# Tuning a minibinder against a blue copper domain

The surface this binder covered was made mostly of loops, with a little helix and strand at the edges. It offered exposed backbone, a few polar side chains, and a scattering of leucine, isoleucine and proline. It belonged to a blue (type 1) copper domain-containing protein from Candidatus Nitrosocosmicus sp. SS.

Target sequence, possibly one domain of the protein: MIVGPIQNANSQSADTIANHAVVDNRGITNKVSNNSSVIEGVTVRIVPGATLLTDTAYNPNPIKIMRGQTVLWLNEDSGFHTVTSGGVNDPNSGILFDSGLTGPTMLSSKGKTFSYQFNVPGEFPYYCILHPGMVGTVTVT

Starting minibinder, 92 residues: QPSFANAEVVEITENALLRALKDAPRARRSAESVLRYLRRKLGDKLRIRLAVEREGDKARVLIAFYDEDGEPYAFLEAEVDAEELERVLAEQ

In silico complex, binder last:
Amino acid sequence: MIVGPIQNANSQSADTIANHAVVDNRGITNKVSNNSSVIEGVTVRIVPGATLLTDTAYNPNPIKIMRGQTVLWLNEDSGFHTVTSGGVNDPNSGILFDSGLTGPTMLSSKGKTFSYQFNVPGEFPYYCILHPGMVGTVTVT
Amino acid sequence: QPSFANAEVVEITENALLRALKDAPRARRSAESVLRYLRRKLGDKLRIRLAVEREGDKARVLIAFYDEDGEPYAFLEAEVDAEELERVLAEQ
Repeated sequence: MIVGPIQNANSQSADTIANHAVVDNRGITNKVSNNSSVIEGVTVRIVPGATLLTDTAYNPNPIKIMRGQTVLWLNEDSGFHTVTSGGVNDPNSGILFDSGLTGPTMLSSKGKTFSYQFNVPGEFPYYCILHPGMVGTVTVT
Repeated sequence: QPSFANAEVVEITENALLRALKDAPRARRSAESVLRYLRRKLGDKLRIRLAVEREGDKARVLIAFYDEDGEPYAFLEAEVDAEELERVLAEQ
């Protein structure tokens, strides 16, 4: 029986999703399709090599948005990461939002995405469960 | 890249794992983070296994966090002292 490196952490299942989401280098807005009836979203990238970074693993950091906007996190690193609300020592870690270690929103490989709509003003710190030095903040006004 | 094709698989307690990682501080910090998170979600259902590949004085380990039903949650890799790992496993 072979127990080798676990391939599931590096899934390539979402490799074609980029055709439907335009990722802006600025990480501020998605492409607007029409107008006054669409609340614009913004993108945060988990950068290549994120595992070794701290406050630059999520880019941009902080991300500043208005209430009602959605943040989309795009994993551009080959490794498994999370976007988990709070901090590593926070007993309420993950309560507000959590991309998770399992399920359809996990950021298990390059190209995976997670989205969350922020409707309440405030400061929302988050981190990676697997790499707790990776930290970020969403600032909502 | 080494594979774990010839690795021994052993179960390990949380405390033994953290002791085995004493000289691997990044891996220890990641394991502590995963354990804190998964203990809240799984409680007593949390299980930890190592796939161990010994290479002289060192051992490469793949650390698997899973539940009692075999569902995997996280994987970490580390290199540890082989004698210390043997001692830790024997004492748990």

Every structure and outcome here was computed, with no binding experiment behind it. A script chose the replacements, all in the binder, and each mutant was built on and compared with the best design so far, called the current lead.

## Ser3→Asp and Val34→Ala

Ser3 sat in a loop with no lasting target contact, while Val34, in helix 2, grazed target Ile129 and Leu130. Once these replacements were adopted, the binder was predicted to bind more loosely. Asp3 made no contact either, and Ala34 brushed only Ile129. The smaller side chain may have left a hydrophobic gap, though neither replacement was tested alone.

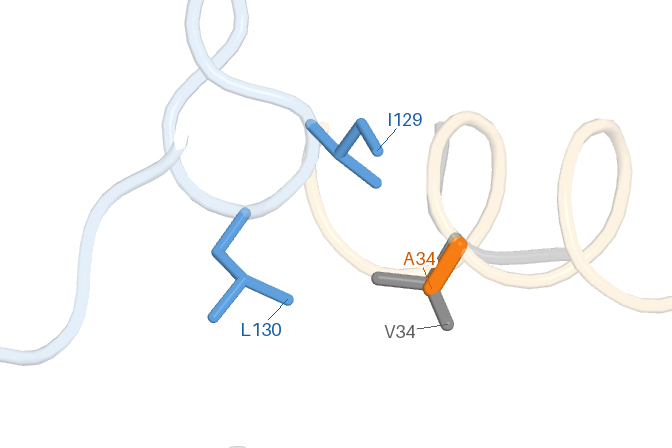
Val34→Ala beside target Ile129 and Leu130, with the old side chain gray, the new one orange and target residues blue. Here and below, any dashes link polar atoms that lie close in one sampled model; the text counts only contacts that most of the models share.

## Tyr37→Asp and Glu77→His

Tyr37, in helix 2, hydrogen-bonded to target Asp98 and packed against Asp98, Leu101 and Ile129. Glu77, in strand 4, had no steady contact. For predicted binding, the pair was severely detrimental. The mutant could not be placed reliably on the target. Asp37 was the likelier culprit, since it removed an aromatic ring and brought a negative charge toward another.

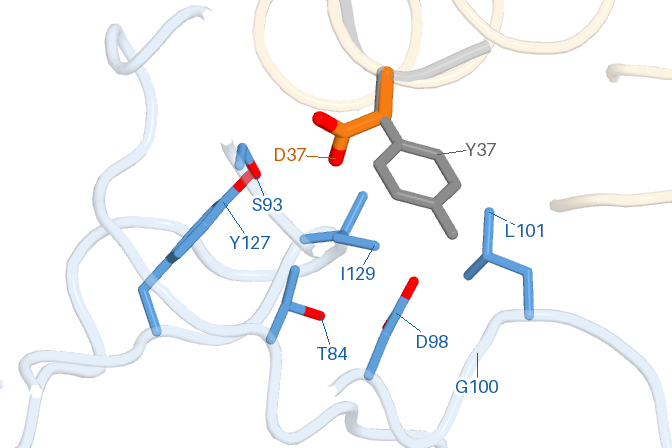
Tyr37→Asp laid onto the earlier pose, with target residues including Asp98, Leu101 and Ile129.

## Arg26→Ile and Glu71→Pro

Arg26, in helix 2, hydrogen-bonded to the backbone of target Thr51, whereas the loop residue Glu71 made no stable contact. With both replacements installed, the model gave an inferior binder. Neither new residue engaged the target. Isoleucine cannot offer a side-chain hydrogen bond, which may explain the loss, although proline could also have strained its loop.

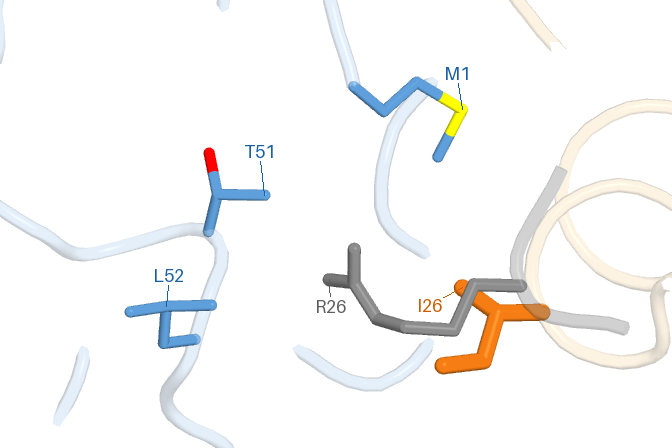
Arg26→Ile near target Met1, Thr51 and Leu52.

## Leu38→Met

Leu38, in helix 2, rested against target Leu101. The computed effect of methionine there was unfavorable. Met38 lost that contact and the binder shifted on the target, suggesting that leucine's branched shape mattered as well as its hydrophobicity.

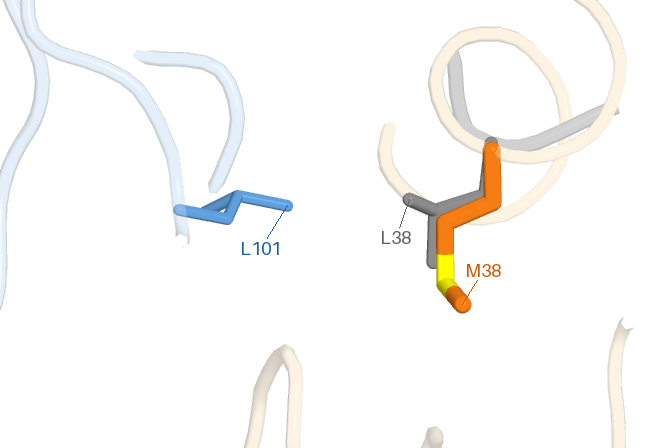
Leu38→Met beside target Leu101.

## Val34→Lys and Glu77→Asp

Val34 lay lightly against target Ile129 and Leu130, and Glu77 had no regular partner. Once this pair was adopted, the binder was expected to bind far more loosely. No trustworthy complex emerged. A long, charged lysine probably suited that hydrophobic spot poorly, though a cost from Asp77 could not be excluded.

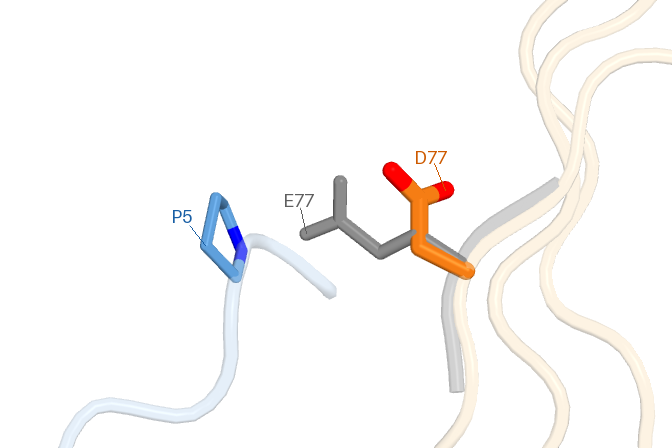
Glu77→Asp laid onto the earlier pose, near target Pro5.

## Phe4→Ile and Ser30→Phe

Phe4 was a loop residue without steady target contact. Ser30, in helix 2, hydrogen-bonded to the backbone of target Leu130. For modelled binding, these replacements were highly detrimental. The binder's placement became uncertain, plausibly because phenylalanine lacked the hydroxyl and needed much more room.

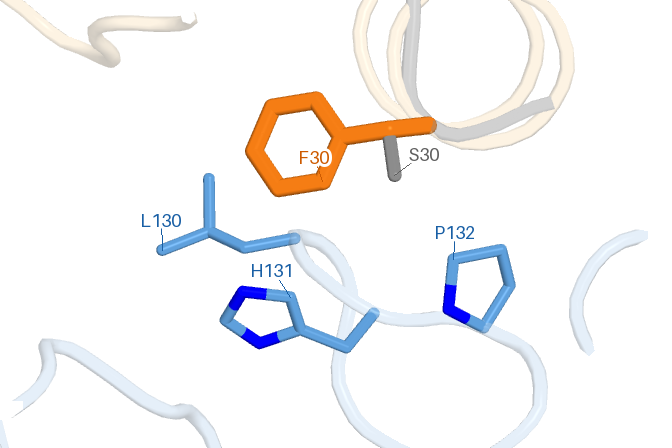
Ser30→Phe laid onto the earlier pose, beside target Leu130, His131 and Pro132.

## Tyr73→Trp

Tyr73, in strand 4, packed against target Thr102. With tryptophan installed, the prediction was for a roughly equivalent binder, and the current lead stayed. Trp73 leaned on the same threonine, so either aromatic ring seemed to serve.

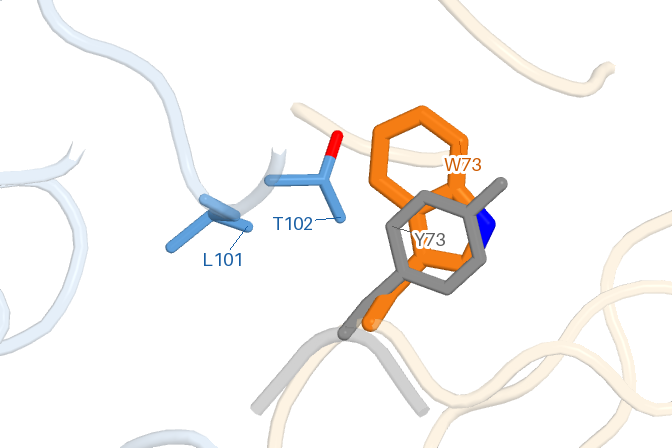
Tyr73→Trp beside target Leu101 and Thr102.

## Leu62→Ile

Leu62, in strand 3, had no persistent contact with the target. The predicted effect of isoleucine was favorable, and this mutant became the current lead. Ile62 made no contact either, and binder Phe75 stopped packing against target Ile6, so the contacts did not explain the gain. Isoleucine's general preference for strands may have helped.

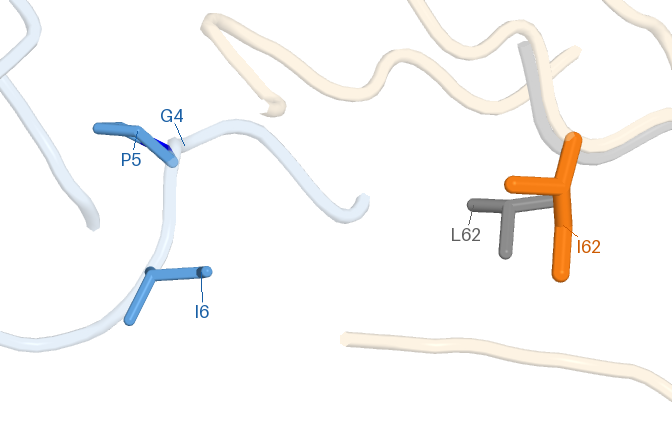
Leu62→Ile with target Gly4, Pro5 and Ile6.

## Arg40→Gln and Pro72→Ile

Arg40, in helix 2, skimmed target Asp90, Pro91 and Ser93, while the loop residue Pro72 just reached target Thr102. Once these replacements were adopted, modelled binding was looser. Gln40 gained a hydrogen bond to the Ser93 backbone, and Ile72 still only brushed Thr102. Losing a positive charge near Asp90, or proline's rigidity, may have outweighed the new bond.

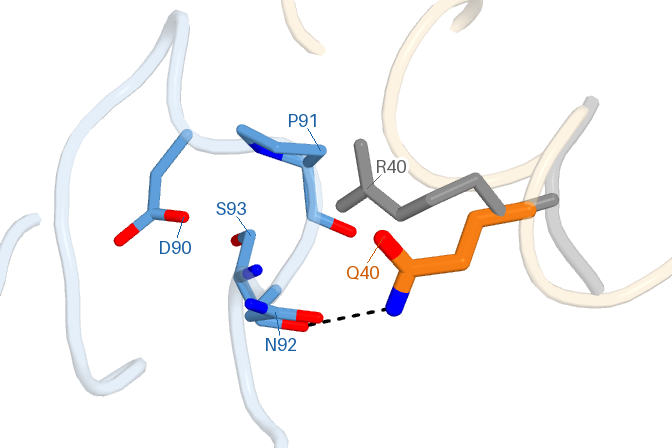
Arg40→Gln beside target Asp90, Pro91, Asn92 and Ser93.

## Arg26→Glu and Ala74→Tyr

In the current lead, Arg26 bonded to the backbone of target Thr51 and also lay against Leu52. Ala74, in strand 4, grazed target Leu130. For predicted binding, this combination was strongly detrimental. The model found no convincing arrangement. Glutamate could not donate arginine's hydrogen bond, and tyrosine may have crowded the interface; either could have been responsible.

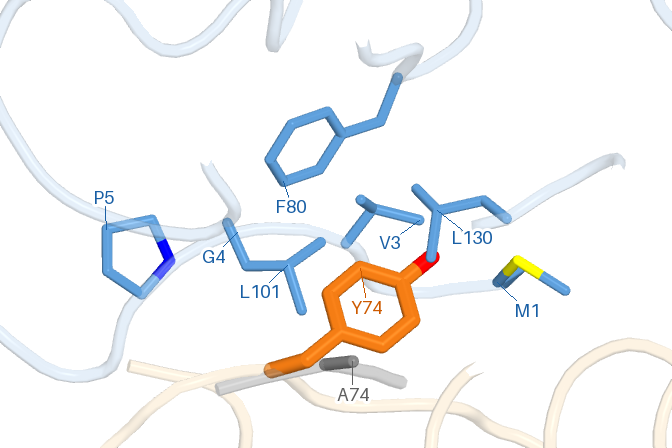
Ala74→Tyr among target residues including Phe80, Leu101 and Leu130.

## Arg29→Leu and Arg36→Asn

Both arginines sat in helix 2, where Arg29 now only grazed target Pro132 and Arg36 hydrogen-bonded to target Asn89. With the pair installed, the model gave a superior binder, which became the current lead. Leu29 still touched Pro132 lightly. Asn36 kept the Asn89 bond and added one to the backbone of target Val88, while binder Arg40 settled against target Pro91. The short amide may have matched this loop better, but the credit belonged to the pair.

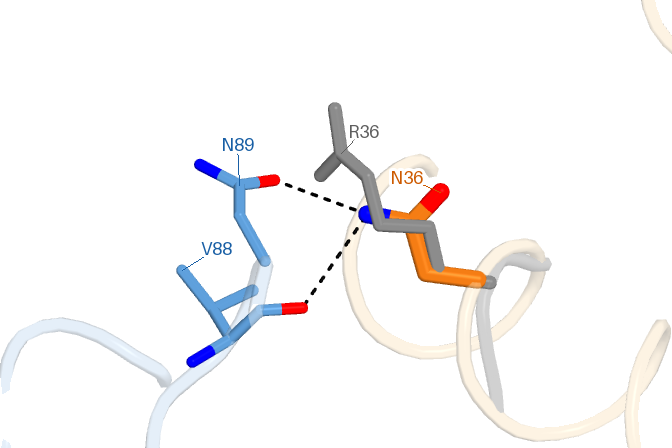
Arg36→Asn beside target Val88 and Asn89.

## Leu38→Ala

Leu38 still packed against target Leu101. Trimming it to alanine had an unfavorable computed effect. Ala38 no longer reached the target. Binder Tyr73 picked up contact with Leu101, but Arg40 lost its packing on target Pro91. As with methionine, the result suggested that leucine's particular fit was hard to replace.

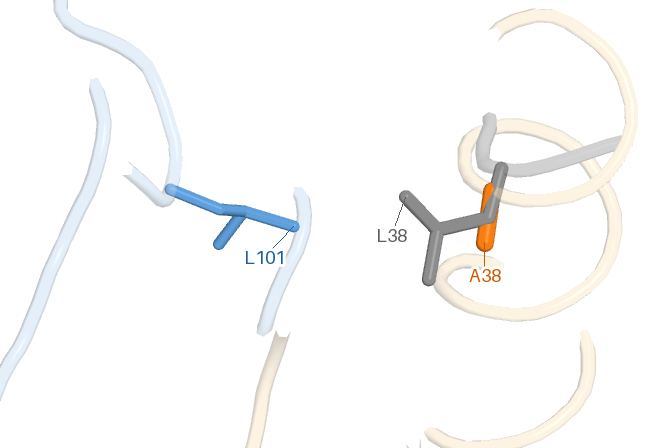
Leu38→Ala beside target Leu101.

## Ser33→Asp and Leu38→Thr

Ser33, in helix 2, hydrogen-bonded to the backbone of target Ile129 and nestled against Pro132, while Leu38 met target Leu101. Once both replacements were adopted, predicted binding was much looser. The mutant had no dependable position on the target. Aspartate probably fitted badly against backbone and proline, and threonine was shorter and more polar than leucine, so both may have contributed.

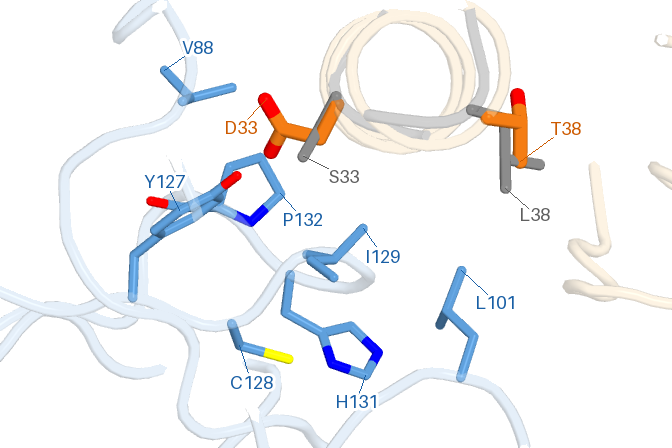
Ser33→Asp and Leu38→Thr laid onto the earlier pose, with target residues including Leu101, Ile129 and Pro132.

## Ser30→Val and Tyr73→Val

Ser30 bonded to the backbone of target Leu130, and Tyr73 lay against target Thr102. For computed binding, the two valines were very detrimental. The resulting complex was too uncertain to interpret. The mutant had given up both a bonding hydroxyl and an aromatic surface, and their costs could not be separated.

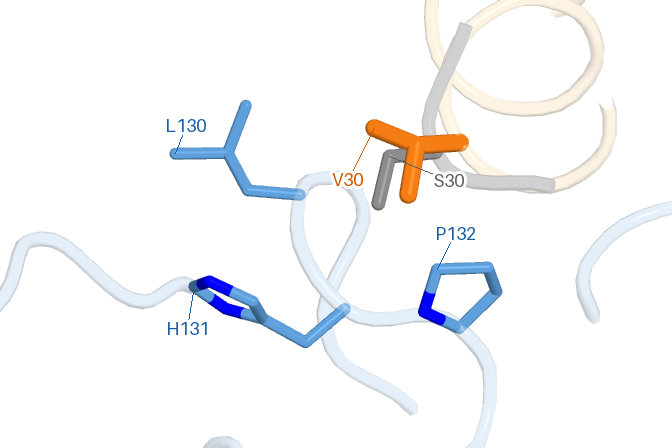
Ser30→Val beside target Leu130, His131 and Pro132.

## Ala7→Glu and Tyr73→Trp

Ala7 sat in a loop with no steady target contact, and Tyr73 packed against target Thr102. With these replacements installed, the binder was predicted to be superior, and it became the current lead. Glu7 made no lasting contact and Trp73 kept Thr102, leaving the gain unexplained by contacts. Tryptophan alone had been about neutral in an earlier design, but that did not establish Glu7 as the cause.

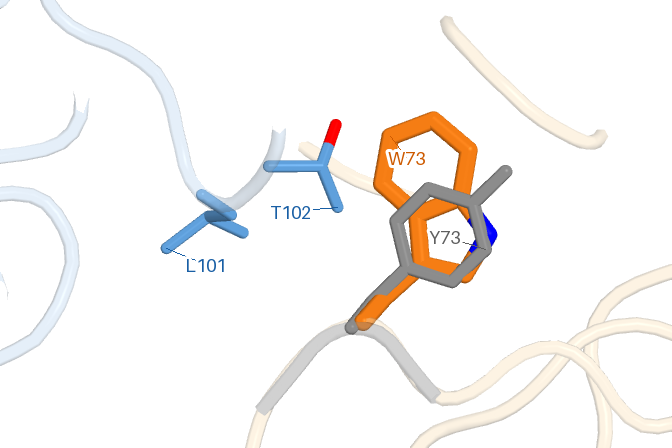
Tyr73→Trp, made together with Ala7→Glu, beside target Leu101 and Thr102.

## Ser30→Pro

Ser30 still held its hydrogen bond to the backbone of target Leu130. The predicted effect of proline was unfavorable. Pro30 merely brushed target Ile129, Leu130 and Pro132. Like phenylalanine and valine, it lacked the hydroxyl, a likely shared weakness, and it may also have distorted the helix.

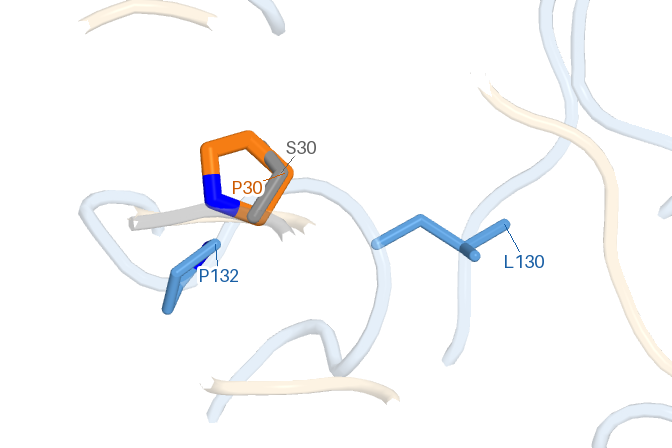
Ser30→Pro near target Leu130 and Pro132, with the old binder laid onto the new pose.

## The final design

The best design carried Ala7→Glu, Arg29→Leu, Arg36→Asn, Leu62→Ile and Tyr73→Trp. It was predicted to bind far better than the starting design, with a confidently modelled interface.

Final sequence: QPSFANEEVVEITENALLRALKDAPRARLSAESVLNYLRRKLGDKLRIRLAVEREGDKARVIIAFYDEDGEPWAFLEAEVDAEELERVLAEQ

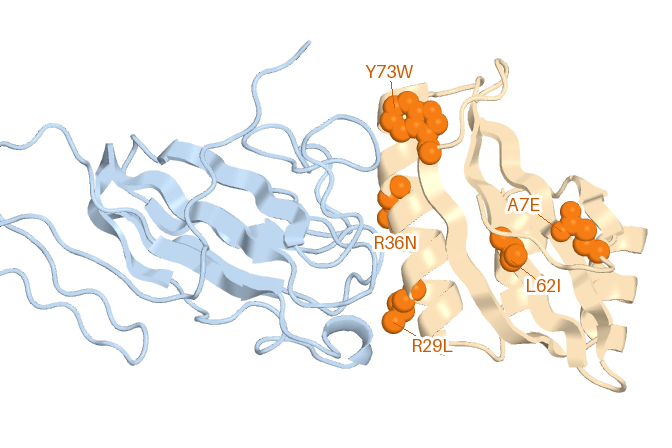
The final complex, with the target pale blue, the binder pale orange and side chains that differ from the start as orange spheres.

## What this target wanted

The predictions favored an interface carried by binder helix 2. Small hydroxyl side chains at positions 30 and 33 bonded to the backbone of target Leu130 and Ile129. Tyrosine at 37 combined a hydrogen bond to target Asp98 with packing against Leu101 and Ile129. Asparagine at 36 engaged target Val88 and Asn89, and arginine at 40 ended up bonded to the backbone of target Asp90 and resting on Pro91.

They also favored keeping arginine at 26, which finally lay against target Leu52, and an aromatic ring at 73 against target Thr102. Valine at 34 and leucine at 38 outperformed the mutants that changed them, although neither was a main contact in the final model.

The clearest changes to avoid, because they were tested alone, were proline at 30 and methionine or alanine at 38. Paired replacements also argued, less directly, against acidic residues at 26, 33 or 37, lysine at 34, hydrophobic residues at 30 and a bulky ring at 74.